The target is tubulin-specific chaperone A from Digenea.

Target sequence: MTDKRLRTLSINTNVVKRILKEKSKYEEEVVKNTEIYNNKVAAQADEHDIKMARAILDESRMMVPDCQFRLTKAIKELESAAEECEEFRDTEEYKQAECLLQECLNTSS

Starting binder sequence: GIQKYIELVEKYGIISKDEGLSEEELGEILAKIRPVLKQIVAMYSKTRDKRYADLFLELIAIFKKLFRQKFKLMAANQ

The two are predicted to dock like this:
Amino acid sequence: MTDKRLRTLSINTNVVKRILKEKSKYEEEVVKNTEIYNNKVAAQADEHDIKMARAILDESRMMVPDCQFRLTKAIKELESAAEECEEFRDTEEYKQAECLLQECLNTSS
Amino acid sequence: GIQKYIELVEKYGIISKDEGLSEEELGEILAKIRPVLKQIVAMYSKTRDKRYADLFLELIAIFKKLFRQKFKLMAANQ
Repeated sequence: MTDKRLRTLSINTNVVKRILKEKSKYEEEVVKNTEIYNNKVAAQADEHDIKMARAILDESRMMVPDCQFRLTKAIKELESAAEECEEFRDTEEYKQAECLLQECLNTSS
Repeated sequence: GIQKYIELVEKYGIISKDEGLSEEELGEILAKIRPVLKQIVAMYSKTRDKRYADLFLELIAIFKKLFRQKFKLMAANQ
């Protein structure tokens, strides 16, 4: 039977991983949508096409800060869960959580 | 057809005037609006009917308004 604290640690690890993937996806969408918008302006596309491309770009831009805010909260919860699991330092769950926390420190802005 | 999207945009326009929505309720509504936005873009691409473009621009403005409300609550609840 897995200790409840280790289970909580694994759940929080997966939450952080999911939000990181979501944030990366939106960052890629911002790059793609910026290019789409710029190309439509340069090509003098139909007015509606340009307006729609700009609105899509603006939406993707808004999603990145939302993901960052959720990520910051999820990291704090993961840190708290890891503190409850110090006696389990040799487990795979703990090693993965610490690896993930270190990755988040390296990419923090 | 287009009538179902007109009705959906109207519905969310009314919802967006409700200043008492919780962060959770706003998140649920935003999650429901996103697939409708994608459907309207697809319908515009297939038909080139400008009414779909107008509906899209209206709905994404509603989305942005609701998103700002949610973000404000999210920041305040820290």

Nothing here was measured; every structure and outcome is a computed prediction.

The first design made L37R+A53L in the starting binder. L37, in helix 2, had no steady target contact, while A53, in helix 3, lay against target H48. Predicted binding was stronger, and this became the incumbent. L53 kept the H48 contact, and R37 reached target I56 and formed a salt bridge with E59. Binder R34 gained a bridge to target E29, though binder K64 lost its bridge to D58. Added positive charge near the glutamates may have helped, but neither mutation was tested alone.

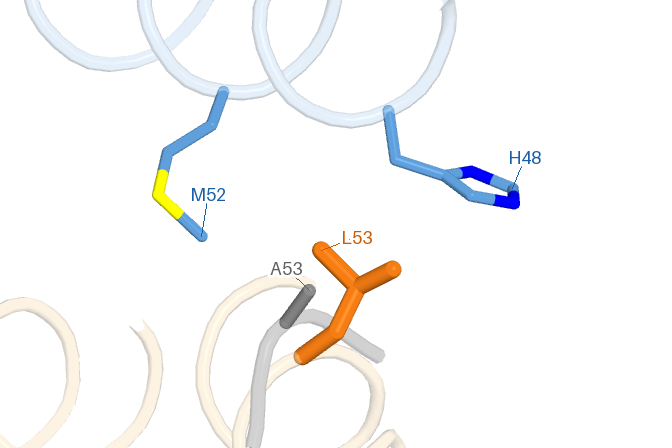
A53L beside target H48 and M52, with the old side chain gray, the new one orange and target residues blue. These views use one predicted model apiece and draw its polar contacts as dashes; the discussion ignores those that don't recur across predictions.

K64T shortened a helix 3 lysine that rested against target M62. The score was essentially unchanged, and the incumbent stayed. Threonine still touched M62, suggesting that this contact did not need a long, charged side chain.

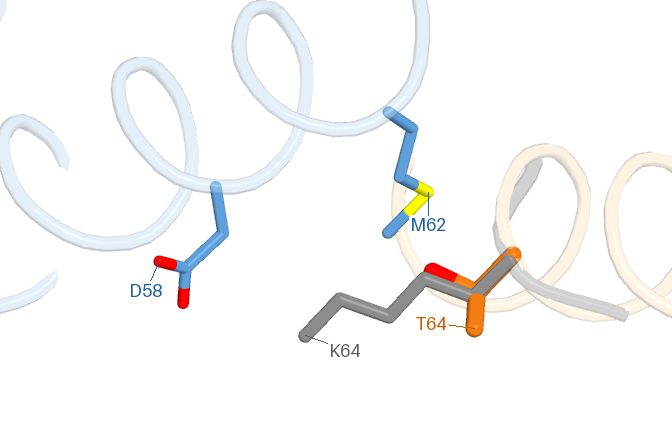
K64T with target D58 and M62.

R37L+A75R removed the arginine touching target I56 and E59 and enlarged a helix 3 alanine that only grazed target F69. The design was level with the incumbent and was not kept. L37 had little contact, whereas R75 lay against F69 and binder R48 gained a salt bridge with target D46. Gains may have offset losses, or the R37 bridge may have mattered little.

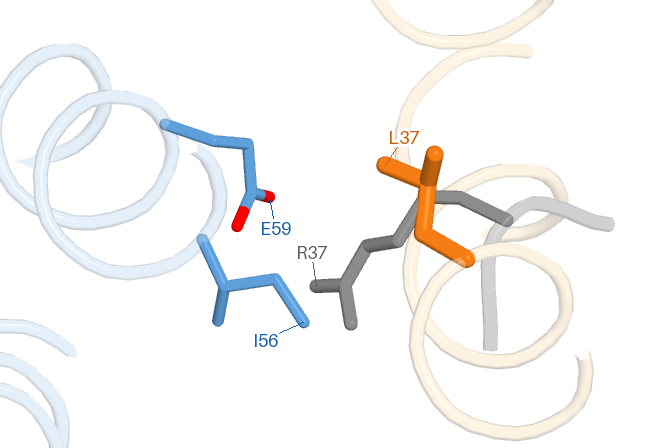
R37L with target I56 and E59.

F67M replaced a helix 3 ring that sat against target M62 and D66. The modelled interface improved, making this the incumbent. Methionine kept both contacts and added target M63, while binder K64 regained its bridge to D58 and binder F71 reached target P65. A flexible, nonpolar chain probably fitted beside the target's methionines better than a rigid ring, letting its neighbours settle.

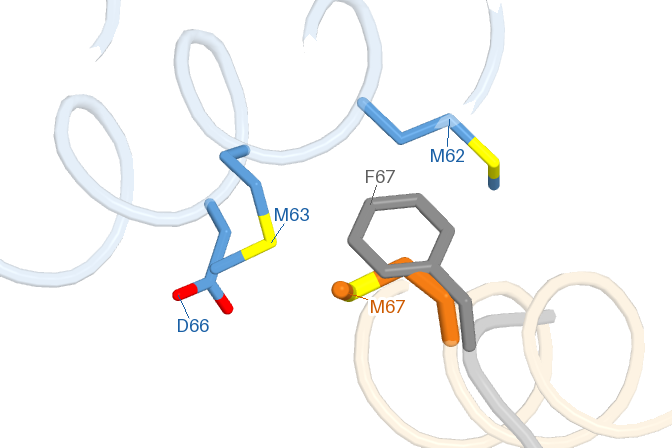
F67M with target M62, M63 and D66.

R34P+Y44F altered helix 2, where R34 formed salt bridges with target E29 and E59 and touched M63, and Y44 leaned on target M52. Predicted binding was weaker, so both were dropped. F44 retained M52, but P34 scarcely reached E59. The lost charge pairs and proline's tendency to disturb helices are the likelier causes, although the mutations were not separated.

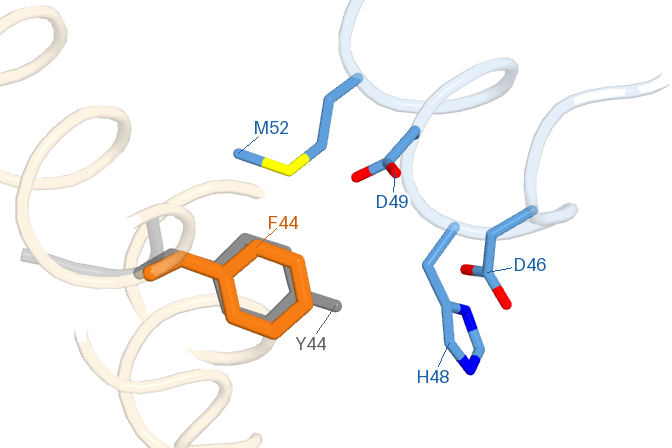
Y44F with target D46, H48, D49 and M52.

M67R+R68M exchanged neighbours in helix 3. M67 had contacted target M62, M63 and D66, while R68 only brushed M62. By the score, this design was far inferior to the incumbent. R67 formed a salt bridge with D66 but left both methionines, and M68 had no steady contact. Binder R37, L57 and I60 also lost packing contacts. A charge in this partly nonpolar patch may have unsettled the wider interface.

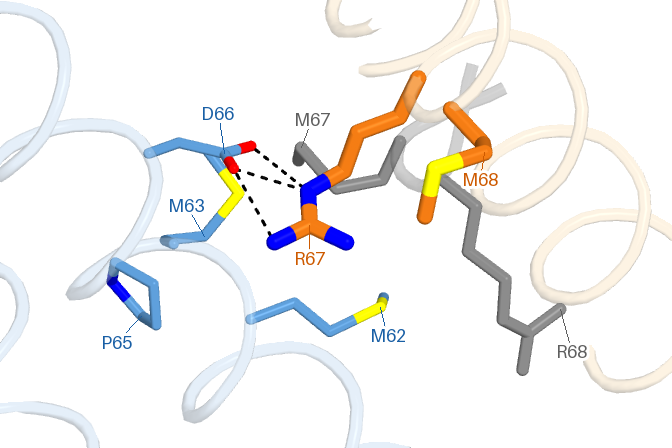
M67R+R68M with target M62, M63, P65 and D66.

R37L+M67R replaced the arginine at target I56 and E59 along with the methionine at target M62, M63 and D66. The modelled interface deteriorated sharply, and the incumbent stood. L37 touched E59 without a salt bridge; R67 bridged to D66 and kept M62 but lost M63. Because R37L had been tolerated in another pairing, and both large losses shared M67R, arginine at 67 is the main suspect.

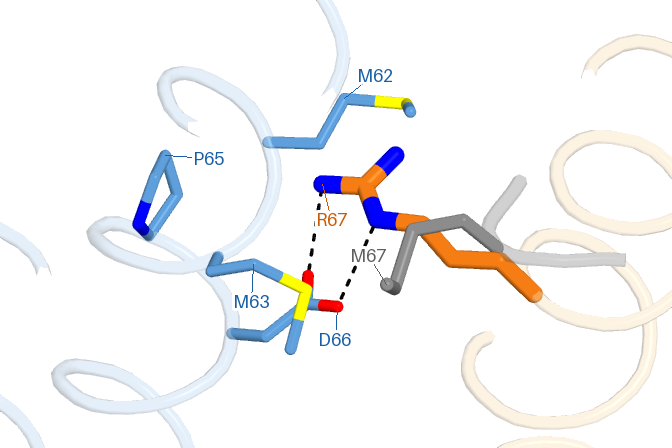
M67R with target M62, M63, P65 and D66.

R48H+F71Y changed a loop arginine paired with target D49 and a helix 3 ring lying across target M62, P65, D66 and F69. Predicted binding hardly moved, and neither was retained. The new histidine had no steady contact. Y71 hydrogen-bonded to the backbone of M62 but lost F69. The loop's salt bridge seemed dispensable, unless the new hydrogen bond compensated for it.

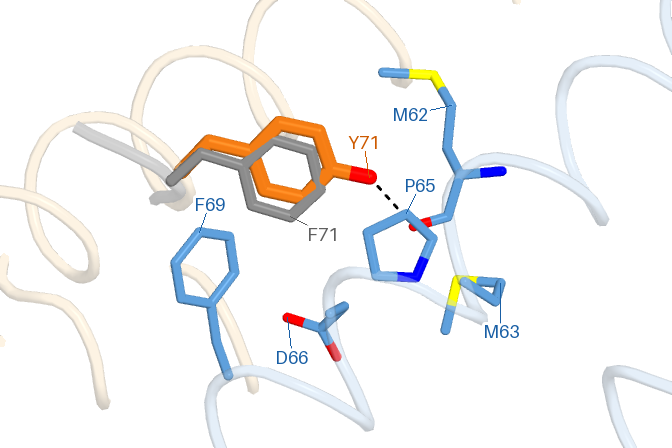
F71Y with target M62, M63, P65, D66 and F69.

V41F+R48K enlarged a helix 2 valine touching target M52 and I56 and again replaced the arginine paired with target D49. With the score about the same, the incumbent remained. F41 touched the same residues as valine, and K48 made no steady contact. This too suggested that the loop's bridge contributed little.

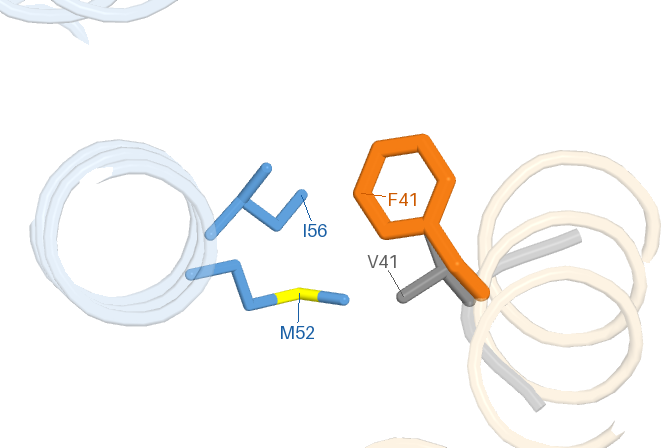
V41F with target M52 and I56.

R37L+F63N took away the arginine at target I56 and E59 and a helix 3 phenylalanine resting on target E59 and M63. The result was inferior by the score and was discarded. L37 had no steady contact, and N63 only grazed E59. Losing the ring's broad nonpolar surface plausibly hurt, though withdrawing both side chains from E59 at once may also have mattered.

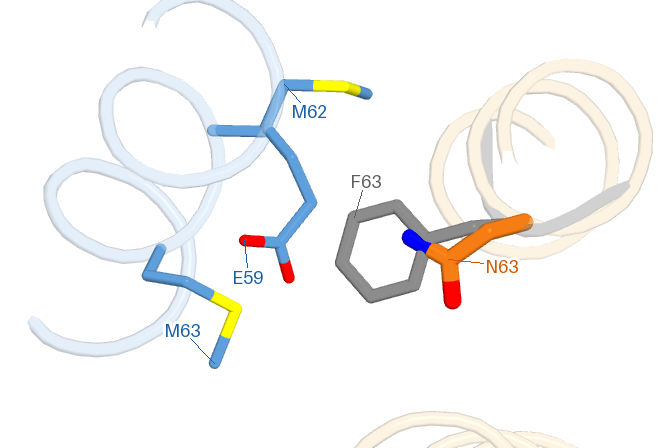
F63N with target E59, M62 and M63.

L53Q+F56V modified the early part of helix 3, where L53 touched target H48 and F56 covered target M52, A55 and I56. Predicted binding became stronger, and both mutations entered the incumbent. Q53 kept H48, added M52 and hydrogen-bonded to target D49, while V56 touched only M52. Binder Y44 also bonded to D49, and binder I60 reached target I56. A polar group near the aspartate, less bulk at 56, or both may have improved the fit.

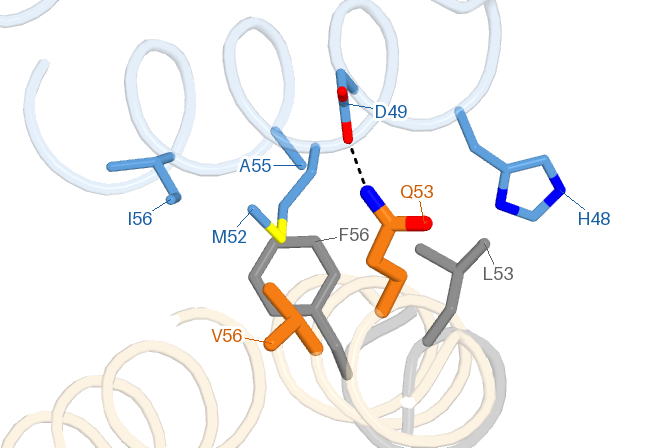
L53Q+F56V with target H48, D49, M52, A55 and I56.

L57F enlarged a helix 3 leucine lying against target K51. The modelled interface neither improved nor deteriorated appreciably, so leucine stayed. F57 reached target M52 as well as K51, but the contacts do not explain why this brought no benefit.

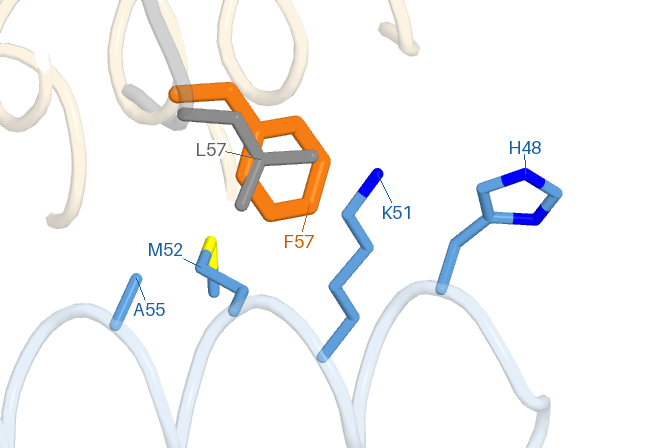
L57F with target H48, K51, M52 and A55.

Q53R+K64L replaced the glutamine at target H48, D49 and M52 and the lysine that bridged to target D58 and touched M62. The design roughly matched the incumbent without displacing it. R53 formed salt bridges with target D46 and D49, while L64 merely rested against D58. Charge pairing gained at one position may have balanced that lost at the other.

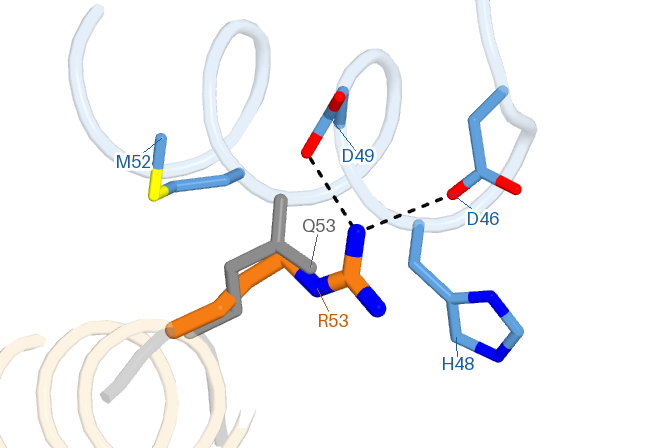
Q53R with target D46, H48, D49 and M52.

D54Y+Q78M changed a helix 3 aspartate with no steady contact and the terminal glutamine, which touched target F69. Predicted binding stayed much the same, and neither was carried forward. Y54 only brushed target H48, and M78 kept the F69 contact. Both positions appeared too peripheral to profit from more nonpolar surface.

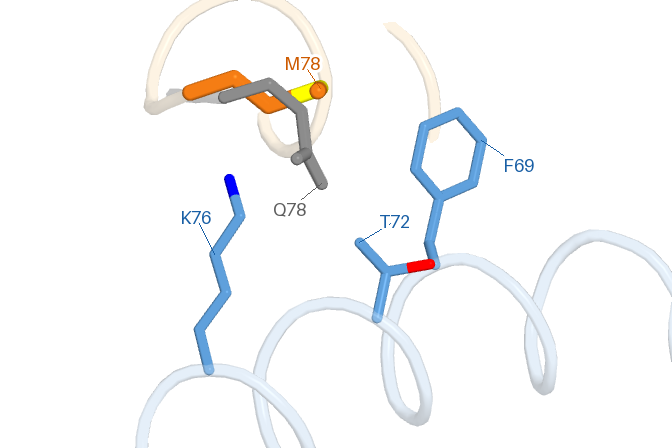
Q78M with target F69, T72 and K76.

M74N shortened a side chain late in helix 3 that lay on target D66 and F69. The score showed no clear change, leaving the incumbent in place. N74 kept only F69, and binder F71 lost target P65 and F69, which suggests that packing at this end was forgiving.

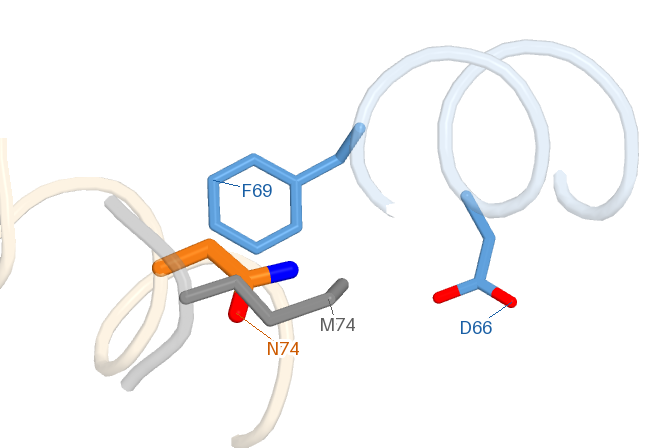
M74N with target D66 and F69.

I60S put a small polar residue in the middle of helix 3, where isoleucine contacted target A55 and I56. Predicted binding was about equal to the incumbent's, and isoleucine was retained. Serine made only marginal contact with A55. Despite its central location, this packing apparently contributed little.

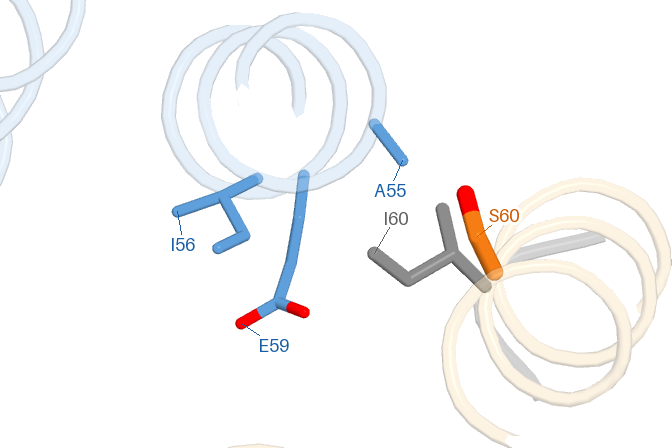
I60S with target A55, I56 and E59.

M74Y placed a ring where methionine met target D66 and F69. The modelled interface held steady, as did the incumbent. Y74 kept both contacts and hydrogen-bonded to D66, while binder F71 lost F69. With asparagine also tolerated, position 74 seemed to have little preference for size.

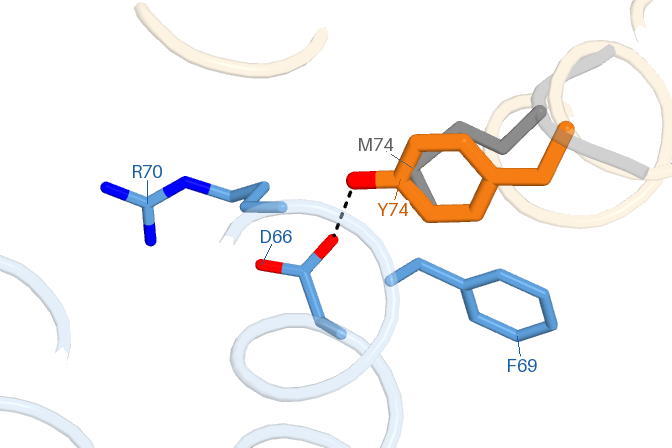
M74Y with target D66, F69 and R70.

F63L+M67A trimmed F63, which contacted target E59, M62 and M63, and M67, which contacted target M62 and D66. This weakened predicted binding and was not adopted. L63 kept only E59, and A67 only M62. Reduced cover over the target's methionines is the likely reason, though the loss cannot be assigned to either mutation.

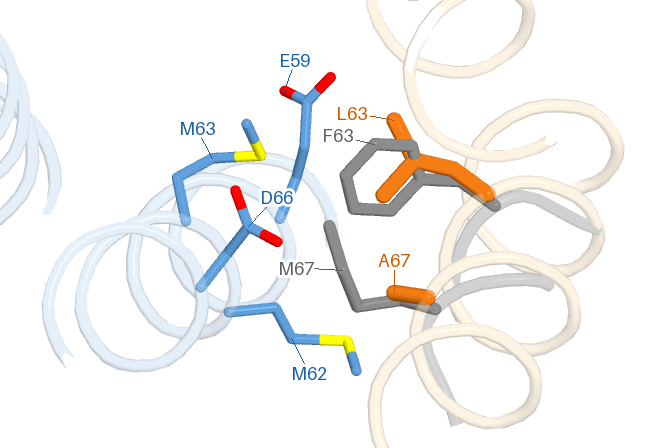
F63L+M67A with target E59, M62, M63 and D66.

M67H substituted a polar ring for the methionine against target M62 and D66. Relative to the incumbent, the modelled interface deteriorated. H67 still touched M62 and hydrogen-bonded to its backbone and to D66, but binder F71 lost target M62, P65 and D66. The new bonds apparently did not repay the disturbed packing next door.

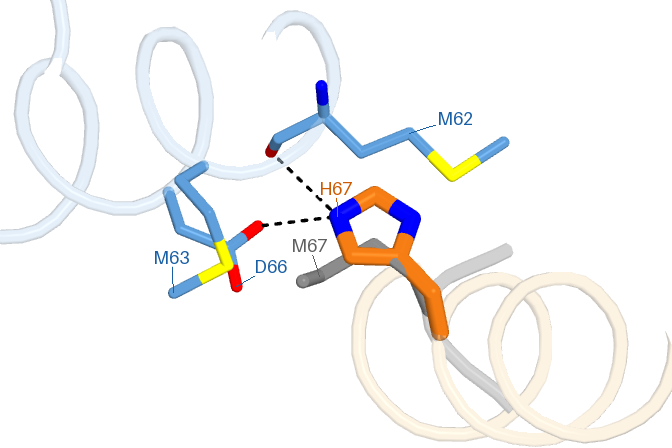
M67H with target M62, M63 and D66.

The best design overall carried L37R+A53Q+F56V+F67M relative to the start, with position 53 having passed through leucine. Its predicted binding was far stronger than the starting binder's, and its interface was modelled with confidence.

Final binder sequence: GIQKYIELVEKYGIISKDEGLSEEELGEILAKIRPVRKQIVAMYSKTRDKRYQDLVLELIAIFKKLMRQKFKLMAANQ

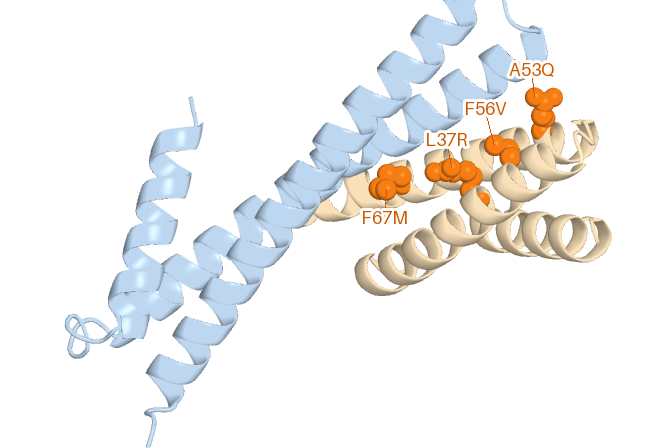
The final complex, with the target pale blue, the binder pale orange and side chains that differ from the start as orange spheres.

The predictions favor nonpolar cover over target M62 and M63, supplied by phenylalanine at binder position 63 and flexible methionine at 67, with an aromatic ring at 71 alongside. Position 67 has the firmest evidence, since methionine outscored both phenylalanine and histidine in single mutations. The predictions also favor arginines at binder 34 and 37 facing the target's E29 and E59 patch, and a hydrogen-bond donor at 53 near target D49 together with a small nonpolar residue at 56, although these preferences rest on paired mutations.

The changes to avoid are arginine or histidine at binder 67, even though they can bond to target D66, and probably smaller side chains at 63 and 67 or proline at 34. Binder positions 41, 48, 54, 57, 60, 64, 74, 75 and 78 tolerated the substitutions tried, and extra contacts there brought no clear predicted gain.